Reading the interface of a minibinder for a RusA-like resolvase

The starting design is a helical minibinder of 69 residues, modelled against a helix and a nearby stretch of strand and loop on its target, a RusA-like resolvase.

Target sequence: MNPAPSESIQLELPKLADWLNLNVNLHWAPRNKRAQAWRHGTHIIARQHRLTKGFERVQIDAYVWKSSRRQYDPHNLMPTLKPVIDGLVDYGLLADDSSEYLAGPFIHHGGYGPEKLVLVIQPVRA

Starting design: MQDVLDSLKINAKVFFGKQGEKVIKKLMKKAKKKLKKVGKKDYIDTAYDAVDEVAKENGQSFLEILNSN

Computed backbone of the complex, before any changes:
């Protein structure tokens, strides 16, 4: 019995580290520290919420909230999503981030305010 | 081990910044002690168990702290 398409999980992540941005050239060491903070923090927040594990396949939409109204392209923040998804894989929400298990991720501007990343996680048919 | 502690320190500023540096230092000490006691398995879960303990010592669950930020 397949789950209904309207069943979704919302996971709100605070800004766990500085954003990883396609257009920012960081040395590998600080970049790795940011990535690991996003990965490990996502894992533990998923654990604390006791999110369902073992989805066959999910779609993930990520909504970015920025504190500045300065013009930006949400797609430049896609590098932040890689360690976030790795954190969900580490938790066991999905088996890996390949197209067999993950549709997306898709990134969107969510709004302005205290910075955060809101994930909408929807089970989908394989 | 050190990569998990580095990420925890970054996350701790987000989780416990309002509670102050004493709480963050206590958290890091607890996490380091826990990691020395366990083998190489489940380093992330082990280090972040200290987060739950520090939250409880401040009279809150971790989720309550996250929601109050």
């Amino acid at each position: 019995m397949n789950p209904a398409p309207s069943e979704s999980i919302q996971l709100e992540l605070p800004k766990l580290a500085d954003w990883l941005n396609l257009n920012v050239n960081l040395h590998w060491a600080p970049r790795n520290k940011r990535a690991q903070a996003w990965r490990h923090g996502t894992h533990i927040i998923a654990r604390q919420h006791r999110l369902t594990k073992g989805f066959e396949r999910v779609q993930i939409d990520a909504y970015v909230w920025k504190s500045s109204r300065r013009q930006y392209d949400p797609h430049n923040l896609m590098p932040t999503l890689k360690p976030v998804i790795d954190g969900l894989v580490d938790y066991g929400l999905l088996a890996d981030d390949s197209s067999e298990y993950l549709a997306g991720p898709f990134i969107h501007h969510g709004g302005y305010g205290p910075e955060k990343l809101v994930l909408v996680i929807q089970p989908v048919r394989a | 081990m050190q990569d998990v502690l580095d990420s925890l320190k970054i996350n701790a500023k987000v989780f416990f910044g309002k509670q102050g540096e004493k709480v963050i230092k206590k958290l890091m000490k607890k996490a380091k002690k826990k990691l020395k006691k366990v083998g190489k398995k489940d380093y992330i879960d082990t280090a972040y168990d200290a987060v739950d303990e520090v939250a409880k010592e401040n009279g809150q669950s971790f989720l309550e702290i996250l929601n109050s930020n």

The binder's first helix lies across target P14, L16 and the helical turns from K33 to G41. Its third helix covers target H40, H43 and I44 and offers aspartates to R47, while its fourth meets target I45, Q48 and H49. All structures and outcomes here come from computation, not from experiment. Each candidate is made from, and compared with, the best design so far, called the baseline.

What does G17->K do, given that this glycine in the binder's first helix has no lasting contact with the target? The calculation favors it, and K17 joins the baseline. The lysine finds no steady partner either, and binder N11 loses a hydrogen bond to the backbone of target L16, so contacts do not explain the gain. Replacing a flexible glycine may steady the helix.

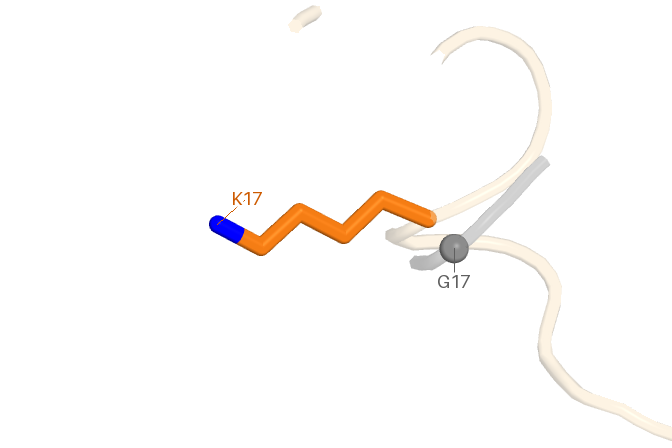
Binder G17->K, with the old residue gray and the new one orange; target residues, blue in other close-ups, are too distant to appear. The close-ups each come from a single predicted structure, whose polar contacts are dashed; some don't hold up in repeat predictions, and the text doesn't count them.

Can the binder take I10->F and Y48->K together, when its isoleucine rests on target K33 and A37 and its tyrosine on target H40 and I44? This candidate is strongly disfavored. It cannot be placed reliably on the target, so there are no new contacts to read, and either mutation could be responsible.

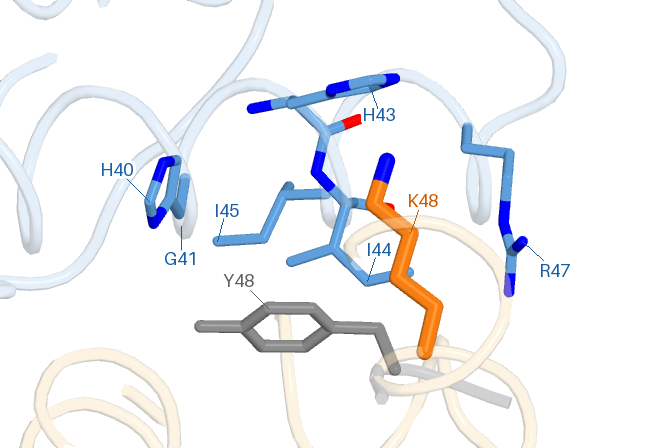
Binder Y48->K laid onto the baseline's pose, near target H40, I44 and R47.

Binder V14 touches target P14 and L16, and binder F62 leans on target Q48, so what comes of enlarging both with V14->L and F62->Y? The calculation disfavors the pair by a wide margin. The leucine keeps only target L16, the tyrosine adds target I44, and binder L63 leaves target H49. Room at position 14 may be limited, though the tyrosine could share the blame.

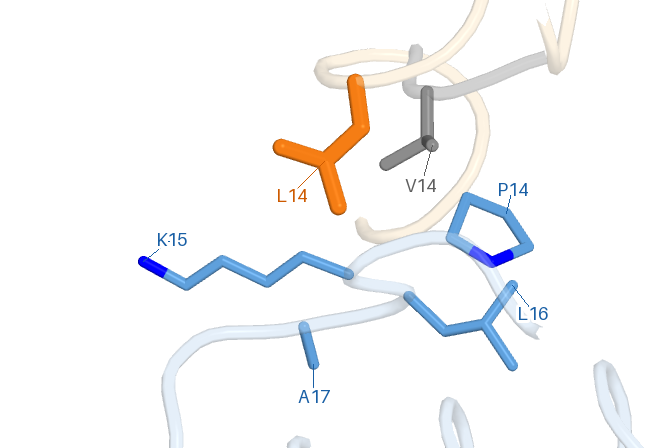
Binder V14->L beside target P14, K15, L16 and A17.

How do N11->L and L66->F fare, replacing an asparagine that hydrogen-bonds to the backbone of target A37 and G41 and a leucine that sits on target I45? They are heavily disfavored. The new leucine touches target I44, and the phenylalanine spans target P14 and I45. Binder F15 loses target L16, while binder Y48 shifts from target H40 toward R47 and Q48. The added bulk may alter how the binder sits.

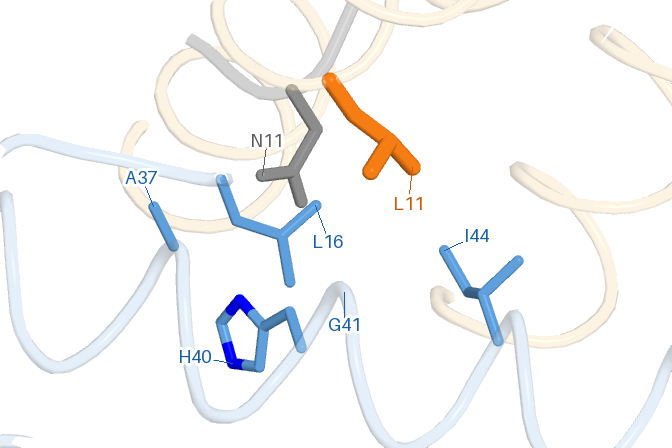
Binder N11->L with target L16, A37, H40, G41 and I44.

What if F62->M and L66->N change the fourth helix where it meets target Q48 and I45, respectively? The calculation disfavors this candidate. The methionine stays on target Q48, but the asparagine trades target I45 for P14, and binder I44 loses target H43. A polar amide is probably a poor cover for a hydrophobic isoleucine, although its effect is not isolated.

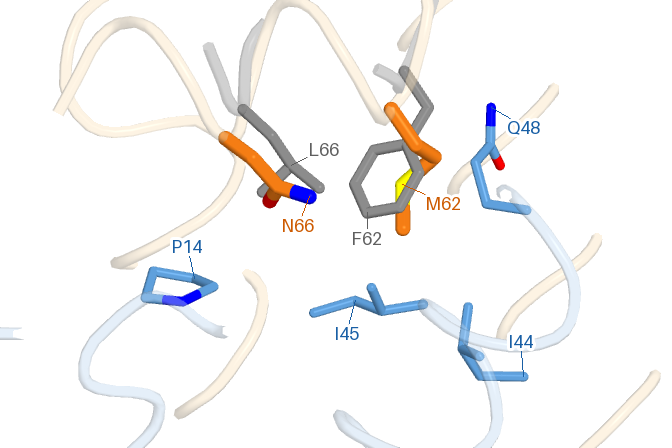
Binder F62->M and L66->N near target P14, I44, I45 and Q48.

Binder N11 bonds to the target backbone at A37 and G41, and binder D49 forms a salt bridge with target R47, so what follows from N11->R with D49->Q? The pair is sharply disfavored and yields no dependable model of the complex. Arginine may be too long for a site so near the target helix, and glutamine lacks the charge that complements target R47.

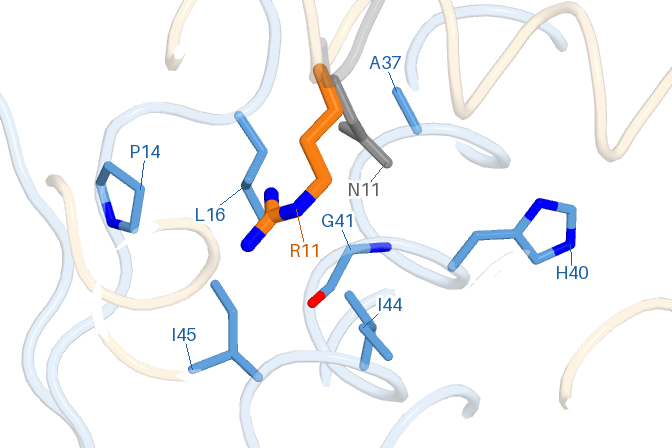
Binder N11->R laid onto the baseline's pose, among target L16, A37, H40 and G41.

What happens with I10->K and D45->Y, where the isoleucine contacts target K33 and A37 and the aspartate holds target R47 by a salt bridge and a backbone hydrogen bond? The calculation strongly disfavors the combination, and its placement is uncertain. Putting a positive charge near target K33 and removing a negative one near target R47 are both plausible costs.

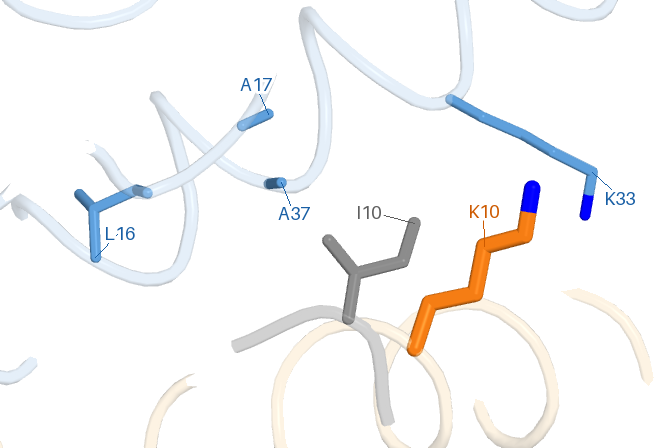
Binder I10->K with target L16, A17, K33 and A37.

Do tyrosines suit the sites where binder V14 meets target P14 and L16 and binder L66 meets target I45, as in V14->Y with L66->Y? This candidate is greatly disfavored. Binder Y14 lies along target K15, L16 and A17, while binder Y66 touches target P14 and I45 and bonds to the backbone of E12. These added contacts do not explain the loss, though large rings may be awkward to accommodate here.

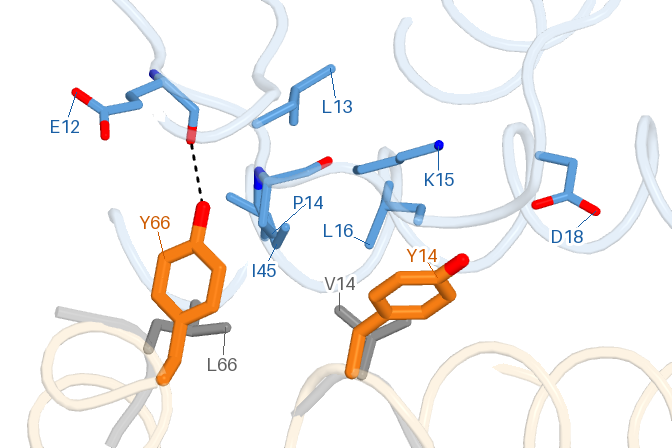
Binder V14->Y and L66->Y around target E12, P14, L16 and I45.

Can N11->T, on its own, stand in for the asparagine that bonds to the backbone of target A37 and G41? The calculation disfavors it heavily. Threonine rests on target A37 without those bonds, and binder Y48 moves from target H40 to R47. Threonine branches close to its own backbone and has a short reach, so its shape may suit this helical site poorly.

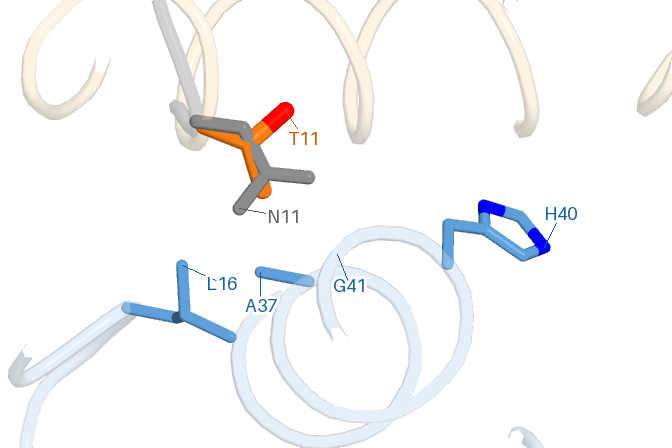
Binder N11->T facing target L16, A37, H40 and G41.

What about exchanging rings through Y48->H and F62->W, where the tyrosine covers target H40 and I44 and the phenylalanine touches target Q48? The pair is strongly favored and becomes the baseline. Both new side chains contact target I44 and hydrogen-bond to target Q48, and the histidine also bonds to target R47. Binder D45 gains a hydrogen bond to target H43. Better pairing with these polar side chains probably helps, though neither mutation can take sole credit.

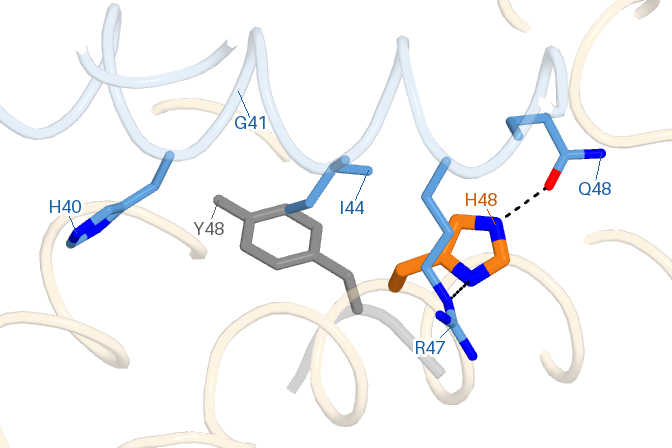
Binder Y48->H with target H40, I44, R47 and Q48.

Binder V4 only grazes target H40, while binder S7 sits against target Q36 and H40 and bonds to the latter, so how do V4->H and S7->Y compare? They are disfavored by a large margin. The histidine remains peripheral, while the tyrosine reaches target N32 and K33 but lacks the bond to H40. Binder H48 and W62 both lose target I44, suggesting that extra bulk here disturbs the fit farther along.

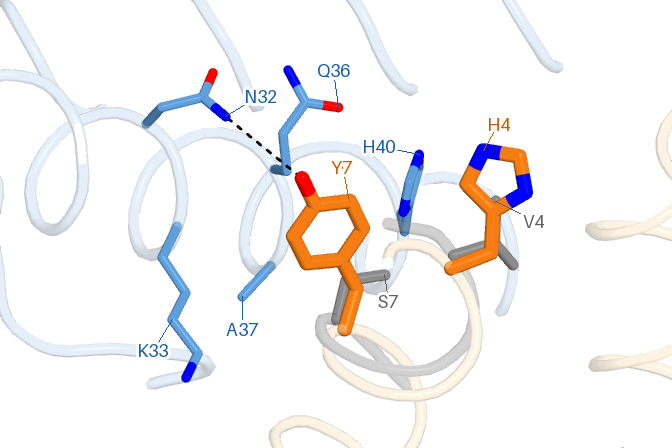
Binder S7->Y and V4->H near target N32, K33, Q36 and H40.

Binder H48 bonds to target R47 and Q48, binder W62 bonds to target Q48, and both touch target I44, so what do H48->S and W62->F bring? The calculation favors them, and both are carried forward. Serine keeps the contact with target I44 and the bonds to R47 and Q48, adding a backbone hydrogen bond to Q48. The restored phenylalanine simply rests on target Q48. Binder D45 regains its backbone bond to target R47, perhaps because a small serine lets the helices sit closer.

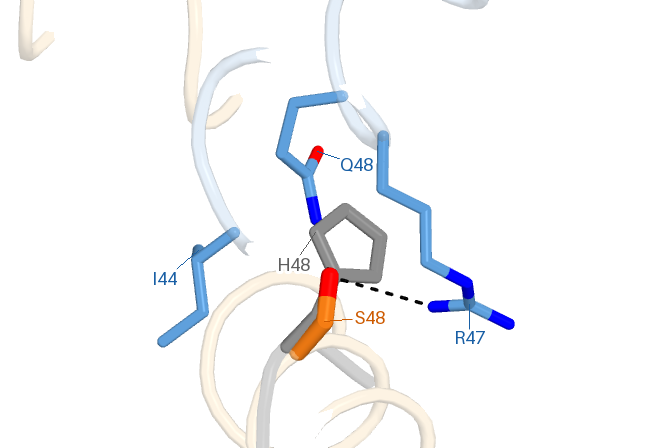
Binder H48->S beside target I44, R47 and Q48.

What is the effect of D3->N with V14->A, when the aspartate brushes target Q36 and the valine lies on target P14 and L16? The calculation has no clear preference, so the baseline stays. Both new residues only skim the target, while binder S7 gains target A37 and binder I10 gains target A17. Those contacts may offset the valine's loss.

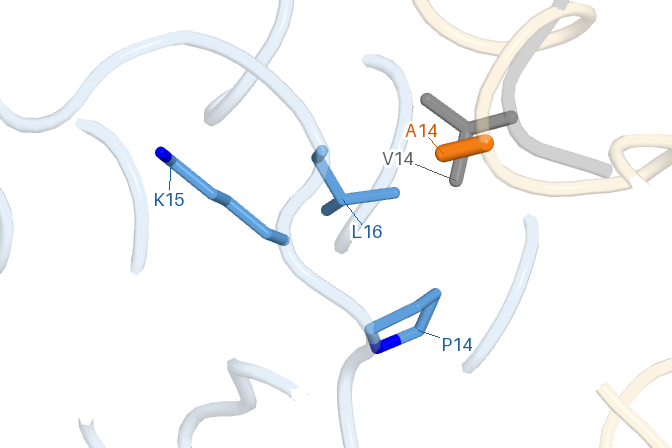
Binder V14->A with target P14, K15 and L16.

How does F62->L perform, removing the ring that rests on target Q48? It is neither favored nor disfavored, and is not kept. Leucine touches the same residue, and binder D52 gains a bond to it, though other contacts lapse, including the salt bridge from binder D45 to target R47. An aromatic ring seems unnecessary here.

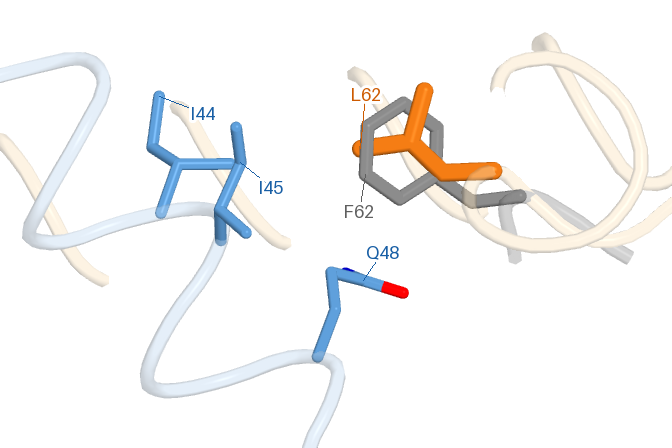
Binder F62->L near target I44, I45 and Q48.

Binder N11 now bonds to the backbone of target A37, and binder I44 touches target H40 and H43, so what results from N11->L with I44->L? The candidate comes out about level, leaving the baseline in place. Binder L11 nestles among target L16, A37, H40 and G41, and binder L44 adds target I44 to the earlier partners. Hydrophobic packing may make up for the lost bond.

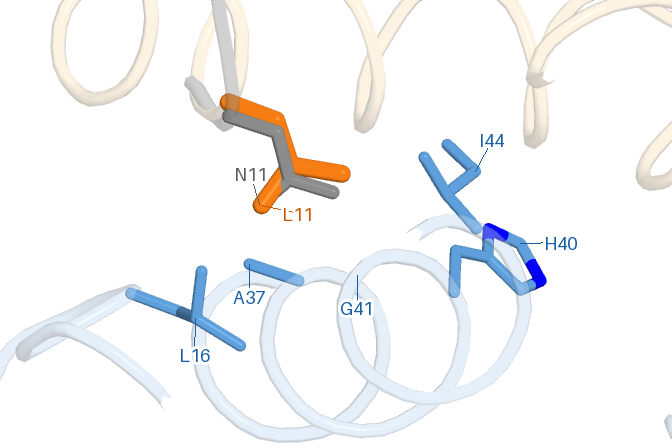
Binder N11->L among target L16, A37, H40, G41 and I44.

Does D3->Q matter, lengthening a binder side chain that hardly reaches target Q36? The calculation is essentially indifferent, and the aspartate stays. Glutamine lies against target Q36 and hydrogen-bonds to it, but a bond at the rim probably gains little over bonding with water.

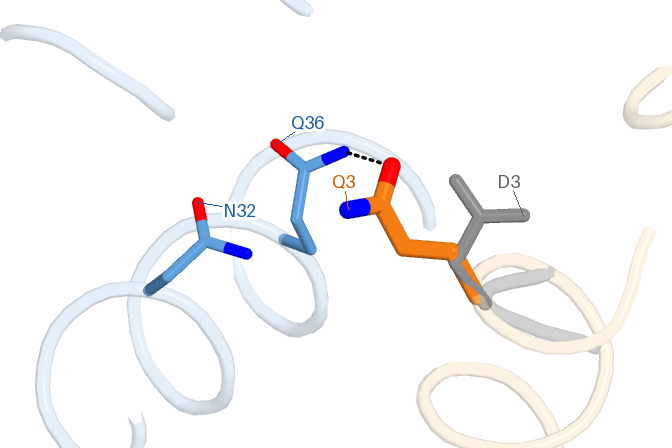
Binder D3->Q with target N32 and Q36.

What does N11->L do alone, in place of the asparagine bonded to the backbone of target A37? It makes little difference to the calculation and is not adopted. Leucine again fits against target L16, A37, H40 and G41, so packing can apparently replace that bond. This casts suspicion on L66->F in the earlier pairing, although that baseline also differs at binder position 48.

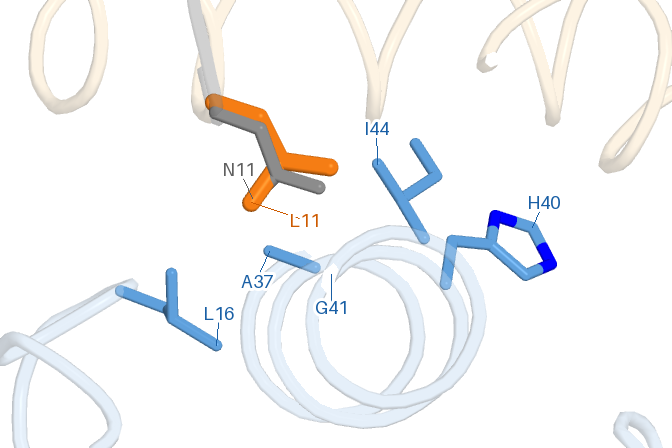
Binder N11->L against target L16, A37, H40, G41 and I44.

The best design overall, strongly favored over the start, carries G17->K and Y48->S: MQDVLDSLKINAKVFFKKQGEKVIKKLMKKAKKKLKKVGKKDYIDTASDAVDEVAKENGQSFLEILNSN

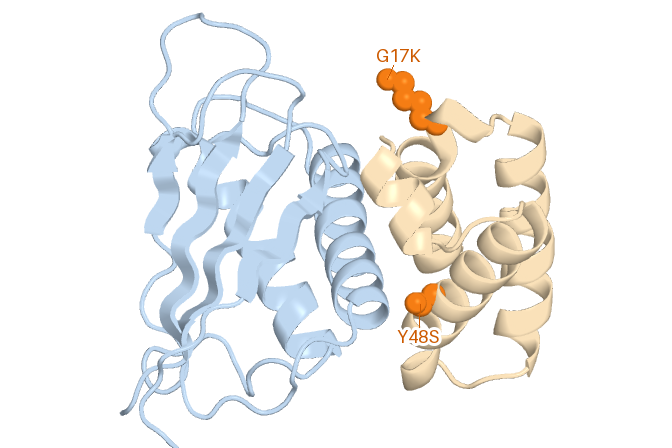
The whole final complex, with the target pale blue, the binder pale orange and the side chains that differ from the start as orange spheres.

Against this target, the predictions favor a binder whose third helix meets target R47 and Q48 with polar groups. Binder position 48 does best with a small, uncharged side chain that can hydrogen-bond, since tyrosine to serine is the only net change across two successive gains. Binder D45 and D49 supply salt bridges to target R47, and candidates replacing them fare badly, though always alongside another mutation. Away from the interface, lysine is preferred to glycine at binder position 17.

Around that polar center, the predictions favor mostly hydrophobic packing: binder I10 on target A37, binder V14 and F15 on target L16, binder I44 on target H40 and H43, and binder F62, L63 and L66 along target I45, Q48 and H49. Binder S7 adds a hydrogen bond to target H40. In the binder, position 11 accepts asparagine or leucine, position 62 phenylalanine or leucine, and position 14 valine or apparently alanine. Threonine at 11 is the clearest thing to avoid. With less certainty, because the evidence comes from paired mutations, the predictions also argue against larger side chains at 7 and 14, aromatic or polar replacements at 10 and 66, arginine at 11 and lysine at 48.